The surface this nanobody covers is made of loops, strand edges and helix ends on a bacterial glycosyltransferase family 2 protein, where charged side chains lie beside glycines and a phenylalanine. None of these binders has been made or tested, so every structure and outcome here is computed.

The target sequence: MTAPSSSPPDTSLSAIVLVKNEAHQIRPCLETVGFADEVIVVDTGSTDDTVAQAQACGARVIETEWRGYSESKEIGCKTATCGWILWIDADERVTPALREEILAALRRTDTAGFYIPRKAIFLGRWIAHCGWYPDDVLRLFRREAGRFSDVLVHERVLVDGPVASLTSPLIHHTDPSLEHYLTKFNRYTSLAADQLYRSGRRFRLTDLLVRPIFAFFKMYVLKRGFLDGLPGLILCGLSASYVFAKYAKLWHRWQNPEDLPQDLHR

The starting nanobody, numbered sequentially along its chain: DVQLVESGGGVVQPGGSLRLSCVASGYTGSFGIMGWYRQAPGKEREKVAHIMLSGFTYYADSAKGRFTISRDESKNTVYLQMNSLRPEDTAAYYCRADALSEPRFYWGQGTLVTVSS

Here is the predicted structure of the unmutated complex.
């Protein structure tokens, strides 16, 4: 038995959240998108309580193996039934002002997509400089107009039609602690060094000494990180340390190719 | 077969109250989102309110402060308490329920609400 035949309203909204192992973040995230007509969670292999938490909120969960960002996003969009798509990561929050702006945007007939400004919170502080802001992300688009790139290494939403910008922010809750940040720091510097090593990039002493100093100078001075207080200084120092650690790890790989740490971070 | 059956509509004077009910039958799982939509004569169907399994509620601006949505999981029922009714609330009211564990949603047949003096 079918309801009266009617097309979906043009102003309807599907919120889609891509997630892996974010049990502590998923409920706060989903609460900020509860205004959507449809809430979908694409889970790419969580081993914690993420799926159960999402289901307890009333989100429809699609469990899938990780197949890359573009393919995972495509799965979510194929399931969505509404005229508009809102992509949100599990560590992000839609502010009340952004919600109202999104609801108004759904009525626009001259626009196929919207960039949303994203504010990153690091150590309790919005990082307005350091090269972290402005950070405009294409997260709201008409379902039929959106395409995910499957050709390039960097996945992107491609929108057929005019694109505009919203002004109210999406809040990105980065690492909840320095401990969490440093765990990711260790993993990512290892991956980056592996990538450089596999590409044949040879170590040079200037990579170890000059690049970190320039990274700090660029972020702290040129990108005005000094205006972000002590969290800004810490971020810039850690970012310089990232570059240093990456090249130190590259040097060690060339010195000891048999000792590559293949298992430690999987 | 999943069926959503609305009840509680009728004719009421401005300022009056009505309580709509929607009972879901034929489904053994949970609904993630249940809600109410309405369609006035000559107008597009519009959302009035919905409630998520978590208890989160959403109300359209036209309903805020006057309508209250609630759900009873033991009876697979969603309610809409409508207070301070106005003539512009006159519409057919439809229940919608979205299945939690599969990509399906269901519509009811509707119940008429008429607000007139």
């Amino acid at each position: 038995m079918t309801a009266p035949s009617s097309s979906p309203p043009d102003t309807s909204l599907s919120a889609i959240v891509l997630v892996k192992n974010e049990a502590h973040q998923i409920r706060p995230c989903l609460e900020t998108v509860g205004f959507a007509d449809e809430v979908i969670v694409v889970d790419t292999g969580s081993t914690d309580d993420t799926v159960a938490q999402a289901q307890a909120c009333g989100a429809r969960v699609i469990e899938t193996e990780w197949r890359g960002y573009s393919e995972s996003k495509e799965i979510g969009c194929k399931t969505a039934t509404c005229g508009w798509i809102l992509w949100i990561d599990a560590d992000e929050r839609v502010t009340p002002a952004l919600r109202e702006e999104i609801l108004a945007a759904l009525r626009r007939t001259d626009t196929a997509g919207f960039y949303i400004p994203r504010k990153a919170i690091f150590l309790g502080r919005w990082i307005a400089h350091c090269g972290w802001y402005p950070d405009d992300v294409l997260r709201l688009f008409r379902r039929e107009a959106g395409r995910f790139s499957d050709v390039l290494v960097h996945e992107r939403v491609l929108v057929d039609g005019p694109v505009a910008s919203l002004t109210s922010p999406l809040i990105h809750h980065t690492d909840p602690s320095l401990e969490h940040y440093l765990t990711k720091f260790n993993r990512y510097t290892s991956l980056a060094a592996d990538q450089l090593y596999r590409s044949g990039r040879r170590f040079r002493l200037t990579d170890l000494l000059v690049r970190p100093i320039f990274a700090f100078f660029k972020m702290y001075v040129l990108k005005r990180g000094f205006l972000d207080g002590l969290p800004g200084l810490i971020l810039c120092g850690l970012s310089a340390s990232y570059v240093f650690a990456k090249y130190a790890k590259l040097w060690h790989r060339w010195q000891n190719p048999e000792d590559l740490p293949q298992d430690l971070h999987r | 077969d999943v069926q959503l059956v609305e009840s509680g509509g009728g004719v009421v004077q401005p300022g009056g109250s009505l309580r709509l009910s929607c009972v879901a039958s034929g489904y053994t799982g949970s609904f993630g989102i249940m809600g109410w939509y309405r369609q006035a004569p000559g107008k597009e169907r519009e959302k009035v309110a919905h409630i998520m399994l978590s208890g989160f509620t959403y109300y359209a601006d036209s309903a805020k402060g006057r309508f209250t949505i609630s759900r009873d999981e033991s009876k697979n029922t969603v309610y809409l308490q409508m207070n301070s009714l106005r003539p512009e609330d006159t519409a057919a009211y439809y229940c919608r329920a979205d299945a939690l564990s599969e990509p399906r949603f269901y519509w009811g047949q509707g119940t008429l609400v008429t607000v007139s003096s």

What does P103R, in CDR3 of the starting binder, do? Predicted binding is improved, and this design becomes the current lead. The proline only grazes target R60 and T79, whereas the arginine packs against R60. Binder D98 also gains a salt bridge to R60, so a longer side chain and a freer backbone may help the loop settle there.

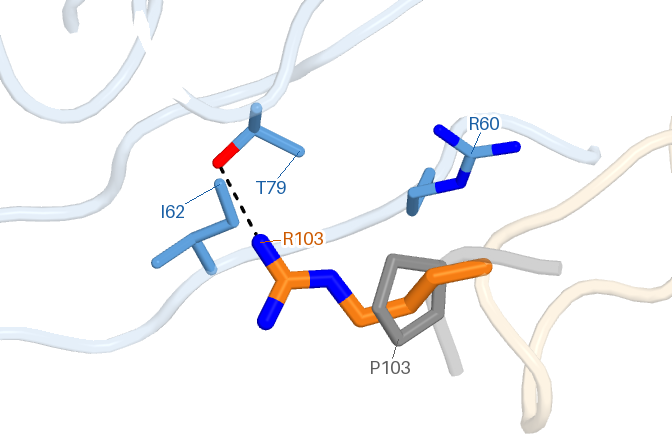
P103R near target R60, I62 and T79, with the old side chain gray, the new one orange and target residues blue. Here and below, any dashes link polar atoms that lie close in one sampled model; only those that persist from model to model count as bonds in the text.

How does D98Y in CDR3 compare with the current lead? It sharply reduces predicted binding. The aspartate pairs with target R60, while the tyrosine variant has no reliable docked position. The swap removes a charge and adds a large ring, and either could be responsible.

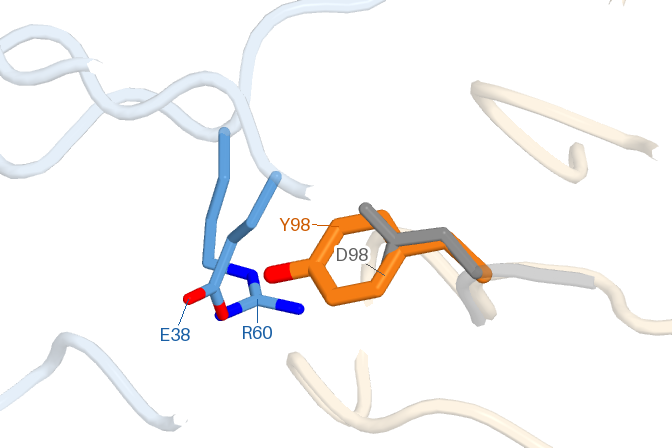
D98Y, laid onto the earlier pose, with target E38 and R60.

What happens with S54T in CDR2 and F105Y in CDR3? Predicted binding is greatly reduced. In the current lead, binder S54 packs on target C57 and shares a backbone hydrogen bond with it, while binder F105 rests on target E38. The additions are just a methyl and a hydroxyl, yet the variant cannot be placed with confidence, and the contacts do not say why.

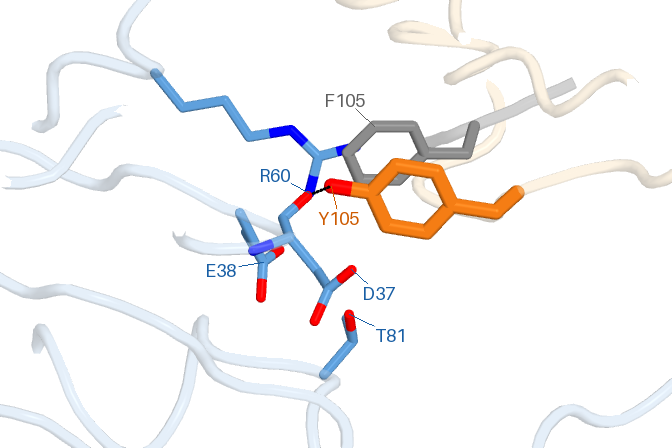
F105Y beside target D37, E38, R60 and T81.

And the neighboring CDR2 swaps F56L and T57A? Together they improve predicted binding, giving a new lead. The phenylalanine lies on target G34, whereas the leucine packs on target E31, perhaps fitting that helix better than a flat ring could. Binder position 57 makes no lasting contact either way, and binder S54 loses its backbone bond to target C57. Neither swap can be credited alone.

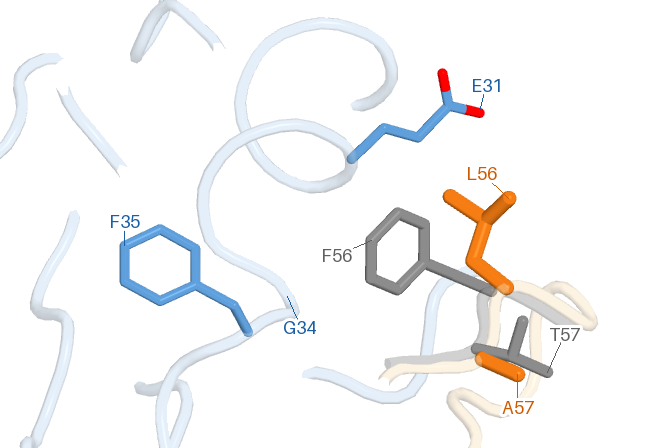
F56L and T57A with target E31, G34 and F35.

How do G32S in CDR1 and L100Y in CDR3 fare? The pair brings a large reduction in predicted binding. Binder G32 skims target G58, and binder L100 packs on target G58 and R60. Both replacements are larger and may crowd this spot, though the variant's placement is too uncertain to tell.

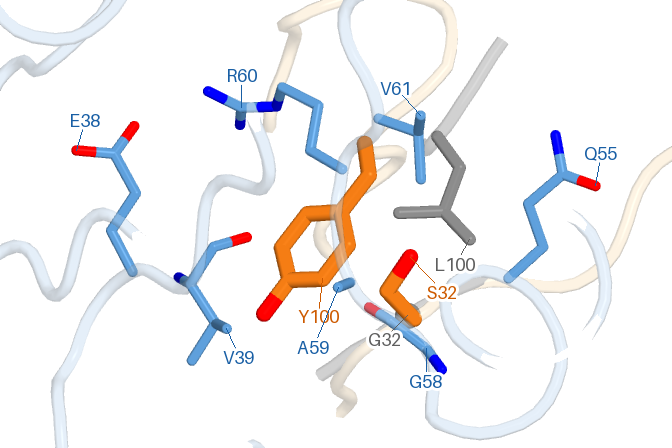
G32S and L100Y, laid onto the earlier pose, around target V39, G58 and R60.

What about I33L in CDR1 with L100S in CDR3? Predicted binding is reduced. Leucine at 33 brushes the same target residues as isoleucine, A36 to V39 and G58. Serine at 100 keeps contact with target R60 but lets go of G58. Lost nonpolar cover may be the cost, despite a new backbone bond between binder L53 and target C57.

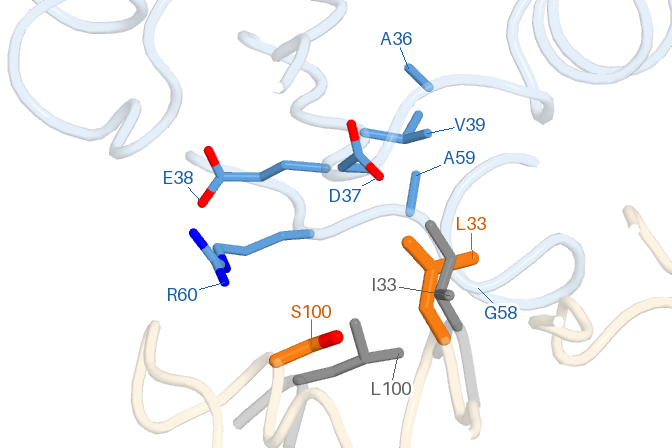
I33L and L100S near target D37, V39, G58 and R60.

What follows from L56R in CDR2 and R103V in CDR3? Predicted binding falls steeply. The current lead packs binder L56 on target E31 and binder R103 on target R60 and I62, but the variant finds no dependable arrangement. Valine may be too short to replace the arginine, although the new charge at 56 could also matter.

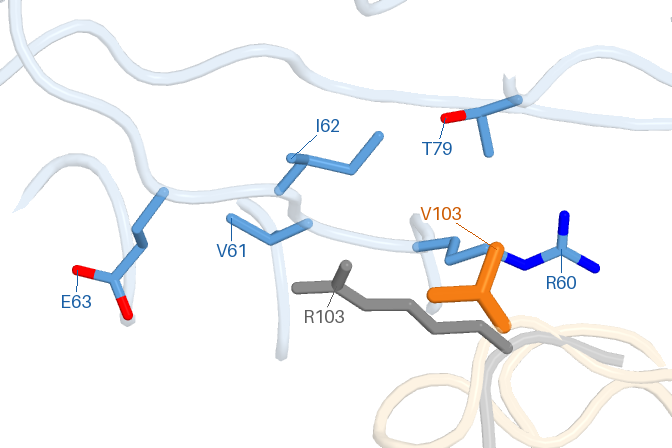
R103V, laid onto the earlier pose, with target R60, I62 and T79.

How does the binder respond to Y58N in CDR2 and F105P in CDR3? With much reduced predicted binding. Binder Y58 hydrogen-bonds to the backbone of target E31 and covers G34 and F35, while asparagine keeps only F35. Proline at 105 gives up target E38, and binder D98 loses its salt bridge. Removing both rings probably strips away more than a few new contacts elsewhere restore.

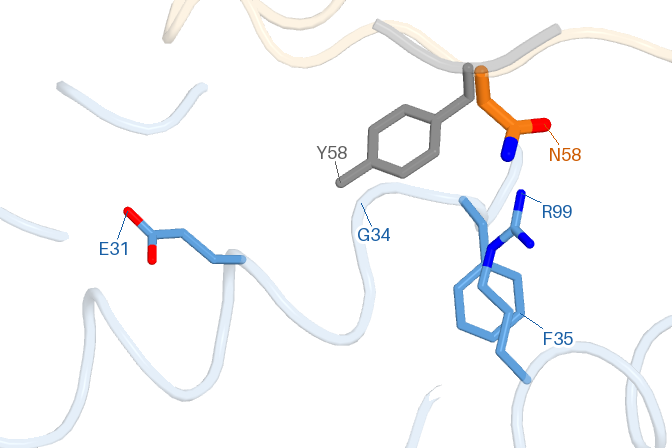
Y58N with target E31, G34 and F35.

What comes of D98N and A99P, side by side in CDR3? Predicted binding is improved, and both swaps join the current lead. Asparagine trades the salt bridge with target R60 for a hydrogen bond to the backbone of target D37. Proline lightly touches R60, where alanine had no regular partner, and may stiffen the loop. Binder E102 gains a backbone bond to R60, and binder R103 a bond to the backbone of target T79. The salt bridge thus looks dispensable here, which points to bulk as the tyrosine's likelier problem at 98.

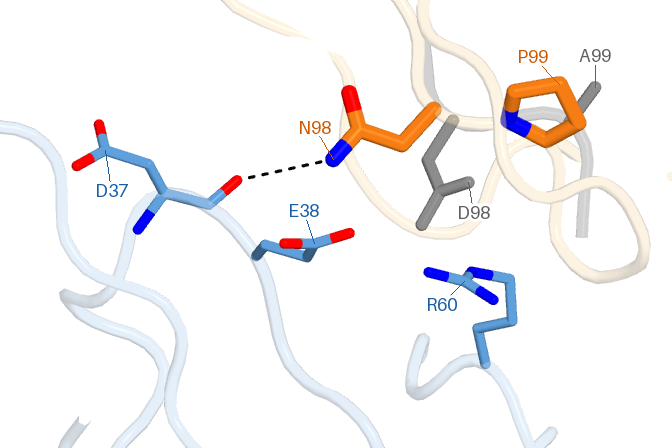
D98N and A99P near target D37, E38 and R60.

Where do S54I and Y58M, both in CDR2, take the design? To a heavy reduction in predicted binding. Isoleucine extends the serine's contact with target C57 to R27 and E31 and adds a backbone bond. Methionine packs on target F35 and L103 but loses the tyrosine's hold on E31 and G34, and binder N98 loses its bond to target D37. These losses may outweigh the extra packing.

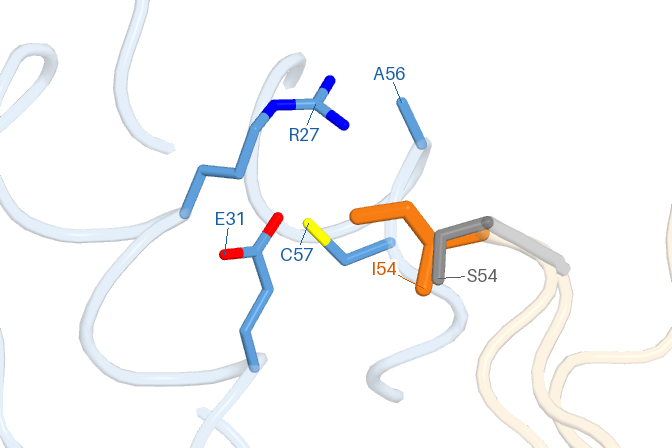
S54I with target R27, E31 and C57.

What is the effect of I33F in CDR1? It reduces predicted binding. The ring presses on target D37, which isoleucine only brushes. Binder N98 and R103 lose their bonds to the backbone of target D37 and T79, and binder M52 leaves target G34, suggesting that the added bulk displaces its neighbors.

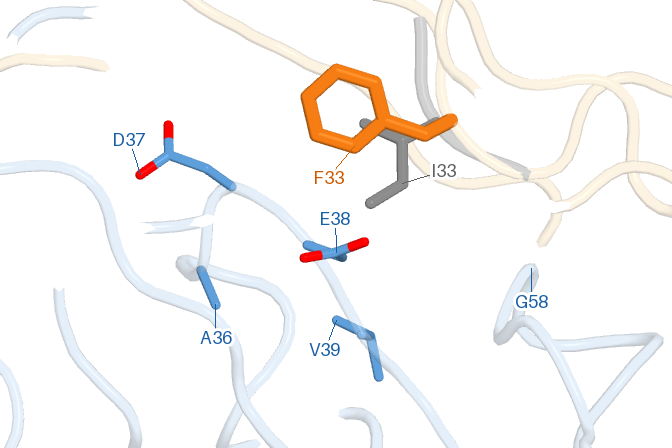
I33F beside target A36 to V39 and G58.

How about S101D in CDR3? Predicted binding is essentially unchanged, so the current lead stays. Serine and aspartate alike only graze target R60, and the new negative charge forms no salt bridge with it.

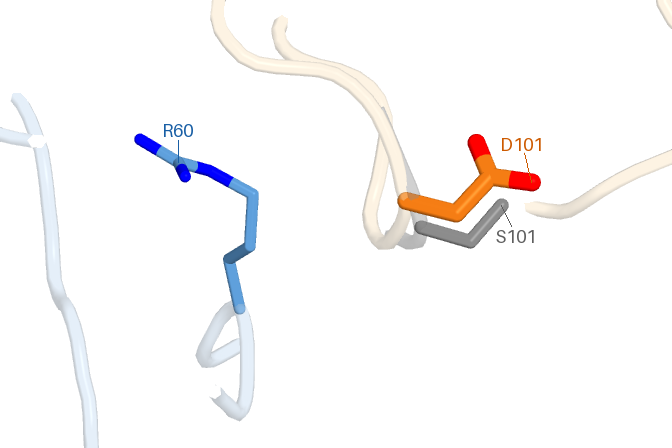
S101D near target R60.

What do L53W and Y58Q in CDR2 bring? Strongly reduced predicted binding. Binder L53 packs on target A56, and binder Y58 spans target E31, G34 and F35. The variant has no trustworthy binding position, so an oversized tryptophan and a missing tyrosine are both plausible causes.

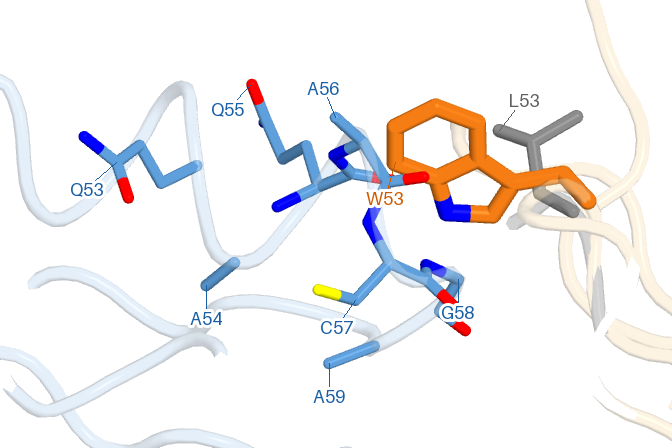
L53W, laid onto the earlier pose, near target Q55, A56 and C57.

And Y58V in CDR2 with L100T in CDR3? Predicted binding is reduced. Threonine still packs on target G58, as leucine does. Valine keeps target F35 but loses G34 and the bond to E31. Binder L56 picks up G34, which may partly compensate.

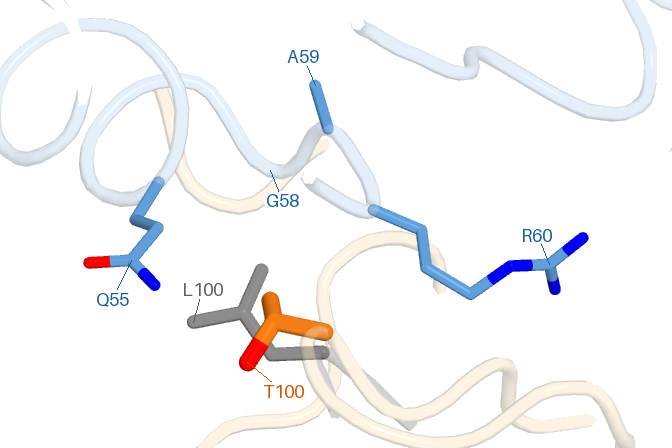
L100T with target Q55, G58 and R60.

The best design is the lead from round nine, carrying P103R, F56L, T57A, D98N and A99P. Its interface is modelled with confidence, and its predicted binding is greatly improved over the start.

Its sequence: DVQLVESGGGVVQPGGSLRLSCVASGYTGSFGIMGWYRQAPGKEREKVAHIMLSGLAYYADSAKGRFTISRDESKNTVYLQMNSLRPEDTAAYYCRANPLSERRFYWGQGTLVTVSS

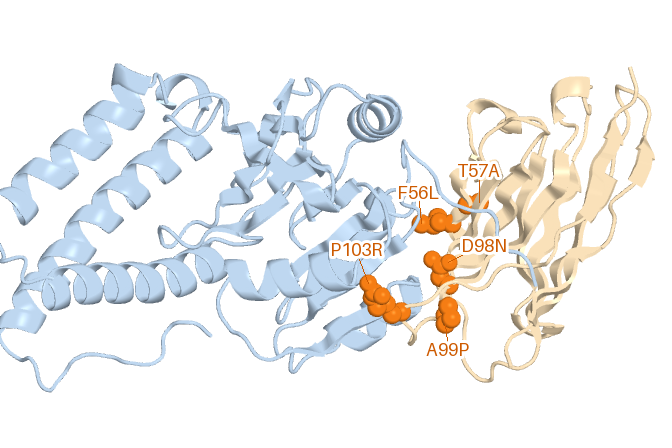
The final complex, with the target pale blue, the binder pale orange and side chains that differ from the start as orange spheres.

Against this target, the predictions favor polar side chains around target D37: binder Y37 and K47 engage it from the framework, while R96 and a compact N98 bond to its backbone. They favor a long arginine at binder 103, reaching target R60, T79 and T81, with F105 on target E38 and T81. Binder H50, M52, L56 and Y58 cover target E31, G34 and F35, and binder L100 covers target G58. Every design that replaces binder Y58 or L100 does worse, though always with another swap alongside. The clearest things to avoid are large rings at binder 33 and 98, while a negative charge at binder 101 brings no predicted gain.